A tryptophan on one of its strands is the most distinctive residue at this site on the acylphosphatase from Rhizobium. Nearby lies a helix bearing both greasy and acidic side chains. The binder is an antibody Fv.

Target sequence: MTQRCERMVIDGALDSAALLPWVERHARKLGLEQTVCQADATRLILELTGPEELIDAMEIGCLLGPIDVWVDAIERSVKHG

Starting design: VH: QVQLQESGPGLVKPSETLSLTCSISGVSVSGLIKSWIRQSPGKGLEWIGYINRRGNAYYNPSLKSRLTISVDTSKNQFSLKITSVTAADTAVYYCASTEHGNGIMFVYWGQGTPVTVSS VL: EIVLTQSPATLSVSPGGRASLSCRASQSVSALLSWYQQKPGQAPRLVIYGTSIRATDISPRFSGSRSGTDFNLTISRMQSGDFAVYFCQQGYGHLITFGQGTKLEIK

Predicted starting complex, target first:
């Protein structure tokens, strides 16, 4: 499978103690390598490595999944290696 | 069950203001992405703008200078105004929304209300 | 502005056949592309979101996929209720755009 390294910027109302554990668990279920680069009440920046279709699934999961947060937007970019 | 219904005048004179209201039942307007979309006769869909669940508004740049979207939580409604209308604003107008994600997909739609701009 | 270009403009398919509709984005929209079905006199109906996820009560005969910025909607075993106009829509960022539509008609 073709591996991608991407930066995912998630903006919203992210003030939930459950958010980071959920993100780490979901990335693990998808088989993605995941690093949290920045996390505050309005922005979460992740680095994700894995197949594009699984990074797609992570994006959709972030938009739909966490009950206690409100995601306004997600942006993705390829990261230089 | 979530339902959306557009209301407003079907005929507007050029240079006047188009004003529409979307009434919502089955859920609070505060829990929805609140969007307006229009469709010209025989043509595709054009997004007008939305207000997200946190109250931030985003507008189609081509309409932004003439456009106001507002929310009335007490009436469970949101509204659209477009000033200085021309024949190019003739369309079927839809309100649309979703409770989920900001992938900006539209799950709930009104039935649409035709608006004609004519002398 | 992200432009979505649908092709073909019109597609003729026999009942029971298979339709494949294309939507190309002018730049990356990630996986944030949806498909809508619209019949005459009706509002659009969400069919697929997130590239490939079927909306509630949508038949498994509908499927979506992508390769980069090229997206496809596929309808297997076409039924009479599937003949309609189909629109793609991207939700990347905050500025929504729609494709111009593909009319799927009976051959």
């Amino acid at each position: 499978m073709t591996q991608r390294c991407e930066r995912m910027v998630i903006d919203g109302a992210l003030d939930s103690a459950a958010l980071l554990p959920w993100v780490e668990r979901h990335a693990r279920k998808l088989g993605l390598e995941q690093t949290v680069c920045q996390a505050d009440a309005t922005r979460l920046i992740l680095e994700l490595t894995g197949p594009e279709e699984l990074i797609d699934a992570m994006e959709i999961g972030c938009l739909l999944g966490p009950i206690d947060v409100w995601v306004d937007a997600i942006e993705r970019s390829v990261k230089h290696g | 069950q979530v339902q959306l219904q557009e209301s407003g005048p079907g005929l507007v004179k050029p240079s006047e203001t188009l004003s529409l209201t979307c009434s919502i039942s089955g859920v609070s307007v505060s829990g929805l992405i609140k969007s307006w979309i229009r469709q010209s006769p025989g043509k595709g869909l054009e997004w007008i703008g939305y207000i997200n669940r946190r109250g931030n508004a985003y507008y189609n740049p081509s309409l932004k200078s003439r456009l106001t979207i507002s929310v009335d939580t007490s009436k469970n409604q949101f509204s659209l105004k477009i000033t200085s209308v021309t024949a190019a604003d003739t369309a079927v107008y839809y309100c649309a929304s979703t409770e989920h994600g900001n992938g900006i997909m539209f799950v709930y739609w009104g039935q649409g209300t035709p608006v004609t701009v004519s002398s | 502005e992200i432009v979505l270009t649908q092709s073909p403009a019109t597609l003729s398919v026999s009942p029971g056949g298979r339709a494949s509709l294309s939507c190309r984005a002018s730049q990356s929209v990630s996986a944030l592309l949806s498909w809508y079905q619209q019949k005459p006199g009706q509002a659009p109906r969400l069919v697929i979101y997130g590239t490939s996820i079927r909306a509630t009560d949508i038949s498994p005969r509908f499927s979506g996929s992508r390769s980069g910025t090229d997206f496809n909607l596929t309808i297997s075993r076409m039924q009479s209720g599937d003949f309609a106009v189909y629109f793609c829509q991207q939700g990347y960022g905050h500025l929504i755009t729609f494709g111009q539509g593909t009319k799927l008609e009976i051959k």

Nothing here has been tested in an assay: all structures and effects on binding are model predictions. HC and LC mark the binder's heavy and light chains, each numbered sequentially rather than by an antibody scheme. Residues without a prefix belong to the target.

At the start, the heavy chain meets Trp70, Asp72 and Leu64. The light chain lies along the helix from Glu52 to Leu64 and reaches the strand at Glu75 and Arg76. Each round alters the running best, initially the starting design.

Round 1. What do HC Asn102Arg in CDR-H3 and LC His94Arg in CDR-L3 do?

Result: The variant scores below the running best and is dropped. HC Arg102 keeps the asparagine's hydrogen bond to the Asp72 backbone and adds packing on Trp70, while LC Arg94 loses the histidine's faint contact with Asp72 and Ala73. Other packing appears on Trp70 and Leu63, but LC Ser30 and LC Tyr92 lose contacts with Arg76, which may outweigh the gains.

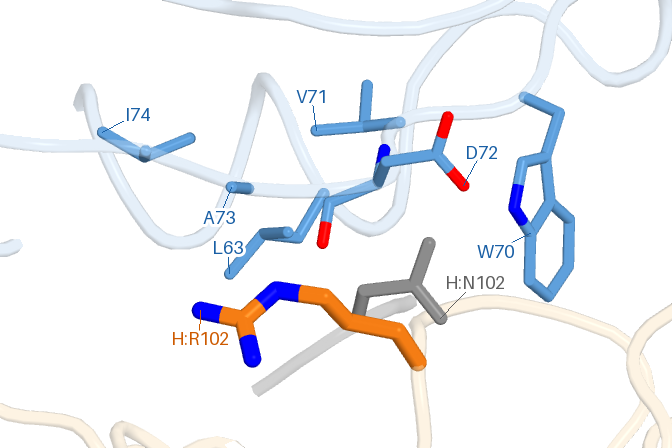
HC Asn102Arg near Trp70 and Asp72, with the old side chain gray, the new one orange and target residues blue. Each close-up shows one of several predicted models, with close polar atoms joined by dashes; the text goes by what most predictions agree on, which may be fewer bonds.

Round 2. How do HC Ser30Arg, HC Arg54Pro, HC Gly101Arg and LC Leu32Thr fare together?

Result: They give a poorer predicted binder. HC Arg101 reaches Asp68, Trp70 and the Val69 backbone, but HC Pro54 trades a salt bridge with Asp72 for packing on Trp70. The smaller LC Thr32 only grazes Glu59 and Leu63, where leucine packed, and LC Tyr92 loses Glu75 and Arg76. HC position 30 has no steady contact either way. The losses plausibly exceed the gains.

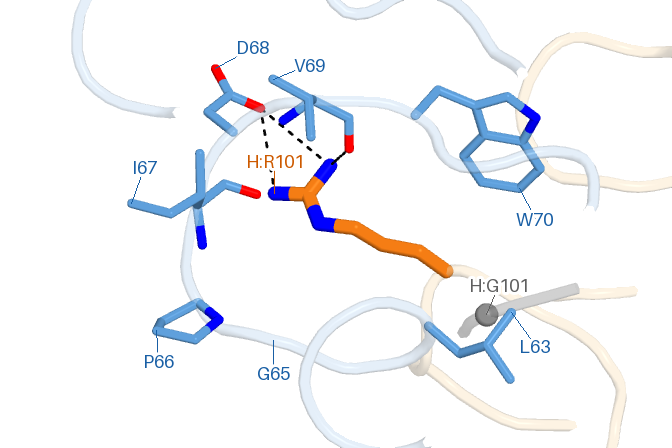
HC Gly101Arg beside Asp68, Val69 and Trp70.

Round 3. What follows from HC Arg53Val in CDR-H2 and LC Gly50Ala in CDR-L2?

Result: The pair scores far below the running best, and the model cannot place the antibody reliably. HC Arg53 had rested on Trp70, and LC Gly50 had brushed Ile60. Valine has less reach than arginine, and alanine adds bulk near the helix, but neither can be blamed alone.

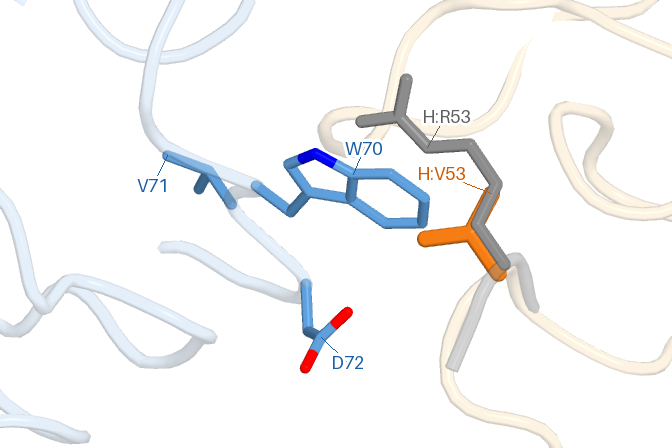
HC Arg53Val laid onto the earlier design's pose, near Trp70, Val71 and Asp72.

Round 4. What about two aromatic replacements, HC Arg54Phe and HC Asn102Tyr?

Result: This is a far poorer predicted binder, with no dependable docked structure. Both original residues engage Asp72, the arginine through a salt bridge and the asparagine through a hydrogen bond to its backbone. Disturbing both at once may be the problem.

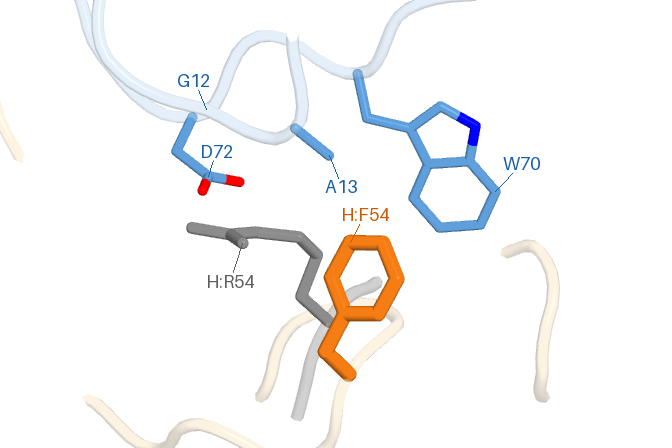
HC Arg54Phe laid onto the earlier design's pose, near Gly12, Trp70 and Asp72.

Round 5. Where do HC Arg53Tyr, HC Gly101Ser, HC Asn102Ala and LC Gly50Ile lead?

Result: The design scores far below the running best, and its placement is uncertain. Alanine has no polar side chain to offer Asp72, two glycines near the helix gain bulk, and the partner of Trp70 changes. These possible causes cannot be separated.

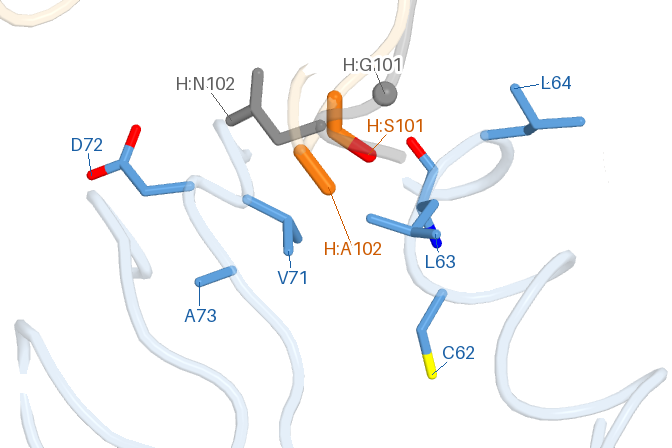
HC Asn102Ala and HC Gly101Ser laid onto the earlier design's pose, near Leu63, Leu64 and Asp72.

Round 6. What do HC His100Arg, LC Ser30Gly and LC His94Tyr do?

Result: The variant scores above the running best and takes its place. In CDR-H3, HC Arg100 keeps the histidine's packing on Leu64 and adds hydrogen bonds to the backbone of Leu64, Pro66 and Ile67. A long hydrogen-bond donor suits the carbonyls exposed where a helix ends. LC Tyr94 packs on Asp72 and Ala73, which histidine only skimmed, and HC Ile104 meets Leu63. Together these seem to outweigh the loss of LC Ser30's hydrogen bond to Glu59.

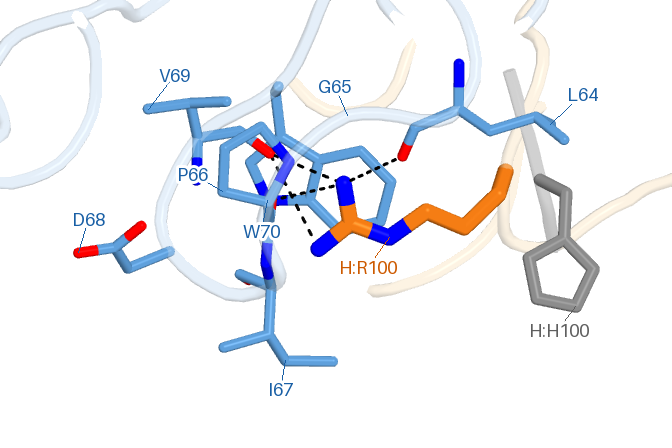
HC His100Arg beside Leu64, Pro66 and Ile67.

Round 7. How does the design respond to HC Gly101Glu, LC Ala31Ile, LC Leu32Tyr and LC Gly93Asn?

Result: It becomes a far poorer predicted binder, and no trustworthy complex emerges. In CDR-L1, LC Ala31 had packed on Asp56 and Ile60, and LC Leu32 on Glu59. The glycines had lightly touched the helix and the strand. Every replacement is larger, so crowding is a reasonable guess.

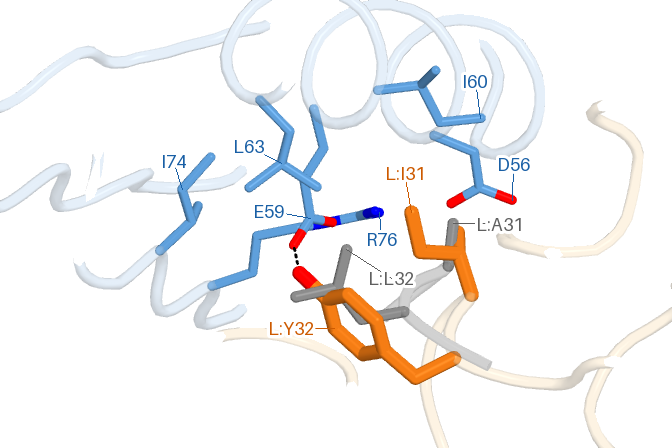
LC Ala31Ile and LC Leu32Tyr near Asp56, Glu59, Ile60 and Leu63.

Round 8. What comes of HC Arg53Lys, HC Arg100Trp and LC Ala31Tyr?

Result: The trio scores far below the running best, without a reliable fit to the target. Tryptophan is unlikely to reproduce HC Arg100's hydrogen bonds at the helix end. Lysine keeps the charge beside Trp70 but lacks arginine's flat tip, and tyrosine puts a ring where alanine sat against the helix. Any of these could contribute.

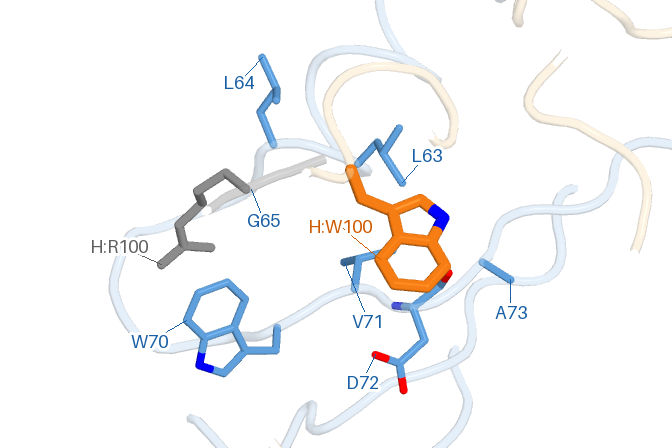
HC Arg100Trp laid onto the earlier design's pose, near Leu63, Leu64 and Trp70.

Round 9. What happens with HC Gly101Arg, LC Gly30Ser and LC Gly93Asn?

Result: A far poorer predicted binder emerges, and the model cannot settle on a complex. All three glycines had made only glancing contact. LC Ser30 was compatible with docking in the starting design, so suspicion falls more on the new CDR-H3 and CDR-L3 side chains, which may restrict those loops.

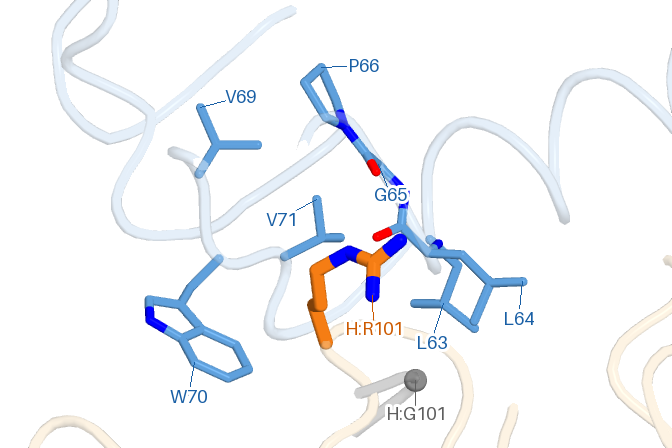
HC Gly101Arg laid onto the earlier design's pose, near Leu63, Leu64 and Trp70.

Round 10. How do HC Arg53Ile, LC Gly93Tyr and LC Tyr94Leu compare?

Result: They score below the running best. HC Ile53 still packs on Trp70, now joined by HC Asn102, and LC Leu94 still packs on Asp72 and Ala73. LC Tyr93 adds packing on Ala73 and Glu75, so a large residue can fit here. The contacts do not explain the decline.

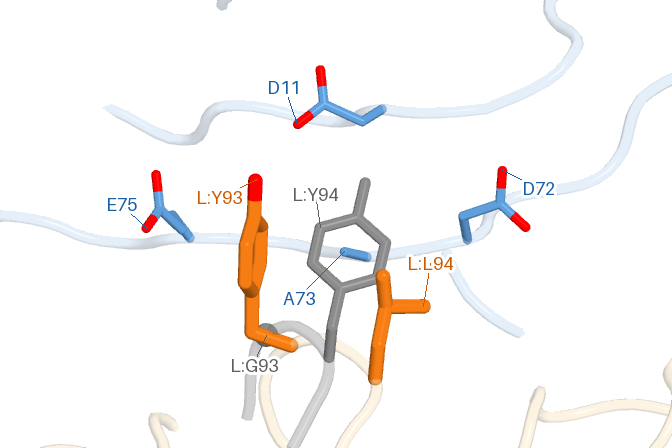
LC Gly93Tyr and LC Tyr94Leu beside Asp72, Ala73 and Glu75.

Round 11. What is the effect of HC Arg100His, HC Asn102Asp, LC Gly30Ser and LC Tyr92Ser?

Result: The variant is a far poorer predicted binder. HC His100 still packs on Leu64 but lacks arginine's hydrogen bonds. HC Asp102 loses the bond to the Asp72 backbone and sets one negative charge beside another. LC Ser92 gives up tyrosine's hold on Glu75 and Arg76, and LC Ala31 leaves Ile60. LC Ser30 regains its contacts with Glu59 and Arg76, apparently too little to compensate.

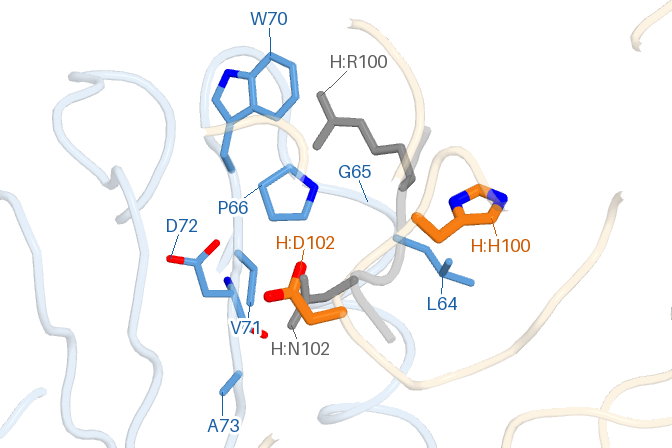
HC Arg100His and HC Asn102Asp near Leu64, Pro66 and Asp72.

Round 12. What do HC Ile33Lys in CDR-H1 and LC Leu33Phe in CDR-L1 bring?

Result: The pair makes a better predicted binder and becomes the running best. Neither original residue had a steady target contact. HC Lys33 now hydrogen-bonds to the Asp72 backbone, while HC Asn102 loses its bond there and HC Arg54 loses its salt bridge. LC Phe33 stays off the target, yet neighbouring LC Leu32 gains packing on Ile60, Leu63 and Ile74. The phenylalanine may help by repositioning the loop, though its effect is not isolated.

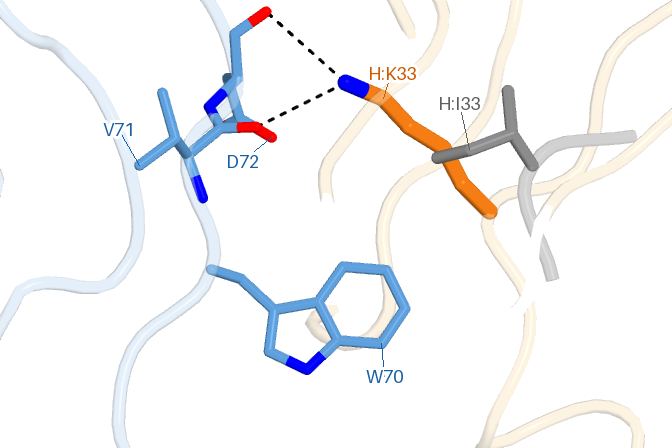
HC Ile33Lys near Trp70, Val71 and Asp72.

Round 13. How do HC Phe106Asn, LC Leu32Ile, LC Gly91His and LC Leu95Arg fare?

Result: This design scores above the running best, and all four replacements carry forward. LC His91 hydrogen-bonds to the Asp72 backbone, where glycine made no steady contact. LC Ile32 keeps Glu59, Leu63 and Ile74 but releases Ile60. LC Arg95 just brushes Glu75, and HC Asn106, like the phenylalanine, stays off the target.

Elsewhere, HC Arg53 bonds to the Val69 backbone, HC Tyr58 packs on Asp72, and HC Arg100 takes over from HC Ile104 on Leu63. The gain may come from this broader resettling as much as from any one side chain.

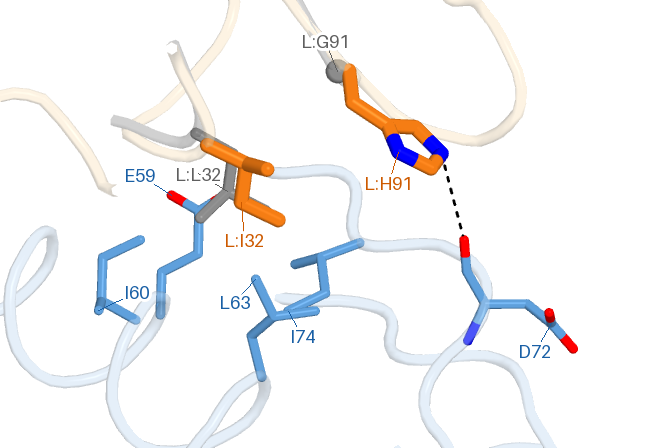
LC Leu32Ile and LC Gly91His beside Glu59, Leu63, Asp72 and Ile74.

Round 14. What follows from HC Arg54Tyr, HC Asn102Arg and LC Gly93Asp?

Result: The variant scores far below the running best. HC Tyr54 keeps arginine's contact with Ala13 and adds Trp70. Backbone hydrogen bonds survive from HC position 102 to Leu64 and from LC position 93 to Ile74. However, LC Asp93 puts a negative charge near Asp11 and Glu75, and LC Tyr94 loses its hydrogen bond to Asp11. Repulsion probably contributes.

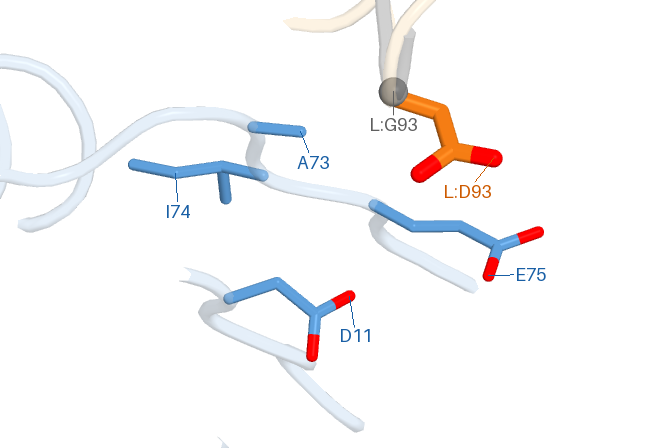
LC Gly93Asp near Asp11, Ile74 and Glu75.

Round 15. What do LC Gly30Arg, LC Ile32Pro and LC Gly93Asn do?

Result: They yield a far poorer predicted binder whose position on the target is uncertain. Proline could bend CDR-L1 and disrupt the packing on Glu59, Leu63 and Ile74. Arginine replaces a glycine near both Glu59 and the positive Arg76, and asparagine alters the residue bonded to the Ile74 backbone. The cause remains unresolved.

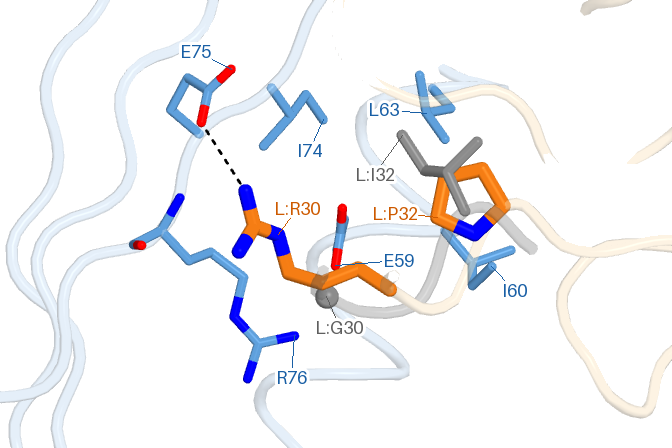
LC Gly30Arg and LC Ile32Pro near Glu59, Leu63, Ile74 and Arg76.

The best design overall comes from round 13 and carries the replacements of rounds 6, 12 and 13. It is a far better predicted binder than the start, with a confidently modelled interface.

Final design: VH: QVQLQESGPGLVKPSETLSLTCSISGVSVSGLKKSWIRQSPGKGLEWIGYINRRGNAYYNPSLKSRLTISVDTSKNQFSLKITSVTAADTAVYYCASTERGNGIMNVYWGQGTPVTVSS VL: EIVLTQSPATLSVSPGGRASLSCRASQSVGAIFSWYQQKPGQAPRLVIYGTSIRATDISPRFSGSRSGTDFNLTISRMQSGDFAVYFCQQHYGYRITFGQGTKLEIK

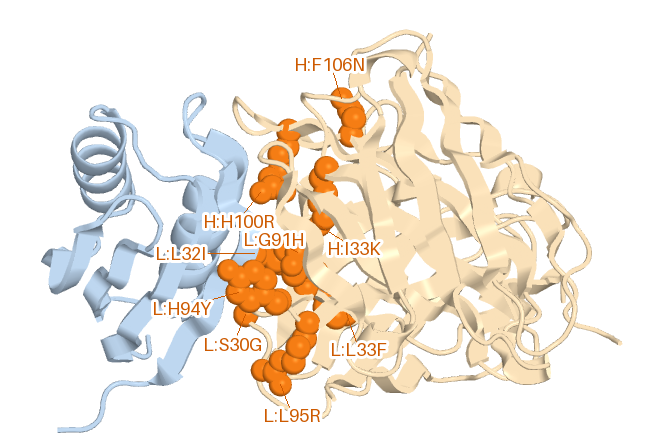
The whole final complex, with the target pale blue, the binder pale orange and side chains that differ from the start as orange spheres.

The predictions favor a binder that covers the target's greasy patches and hydrogen-bonds to its exposed backbone. In the best design, HC Arg100 packs on Leu63, Leu64 and Trp70 and bonds to the backbone of Leu63 and Val71. HC Arg53 and HC Lys33 also lay long side chains on Trp70. Along the helix, the favored arrangement is a small LC Ala31, an aliphatic LC Ile32, LC Tyr49 on Leu64, and LC Arg66 forming salt bridges with Glu52 and Asp56.

Along the strands, the predictions favor hydrogen-bonding side chains, often aromatic: LC His91 and HC Asn52 at Asp72, LC Tyr92 at Glu75 and Arg76, and LC Tyr94 at Asp11. They disfavor acidic residues near Asp11, Asp72 and Glu75. Every variant that replaces HC Arg53, HC Arg54, HC Gly101, HC Asn102 or LC Gly93 also scores lower, although always alongside other changes, so keeping those residues is the cautious choice.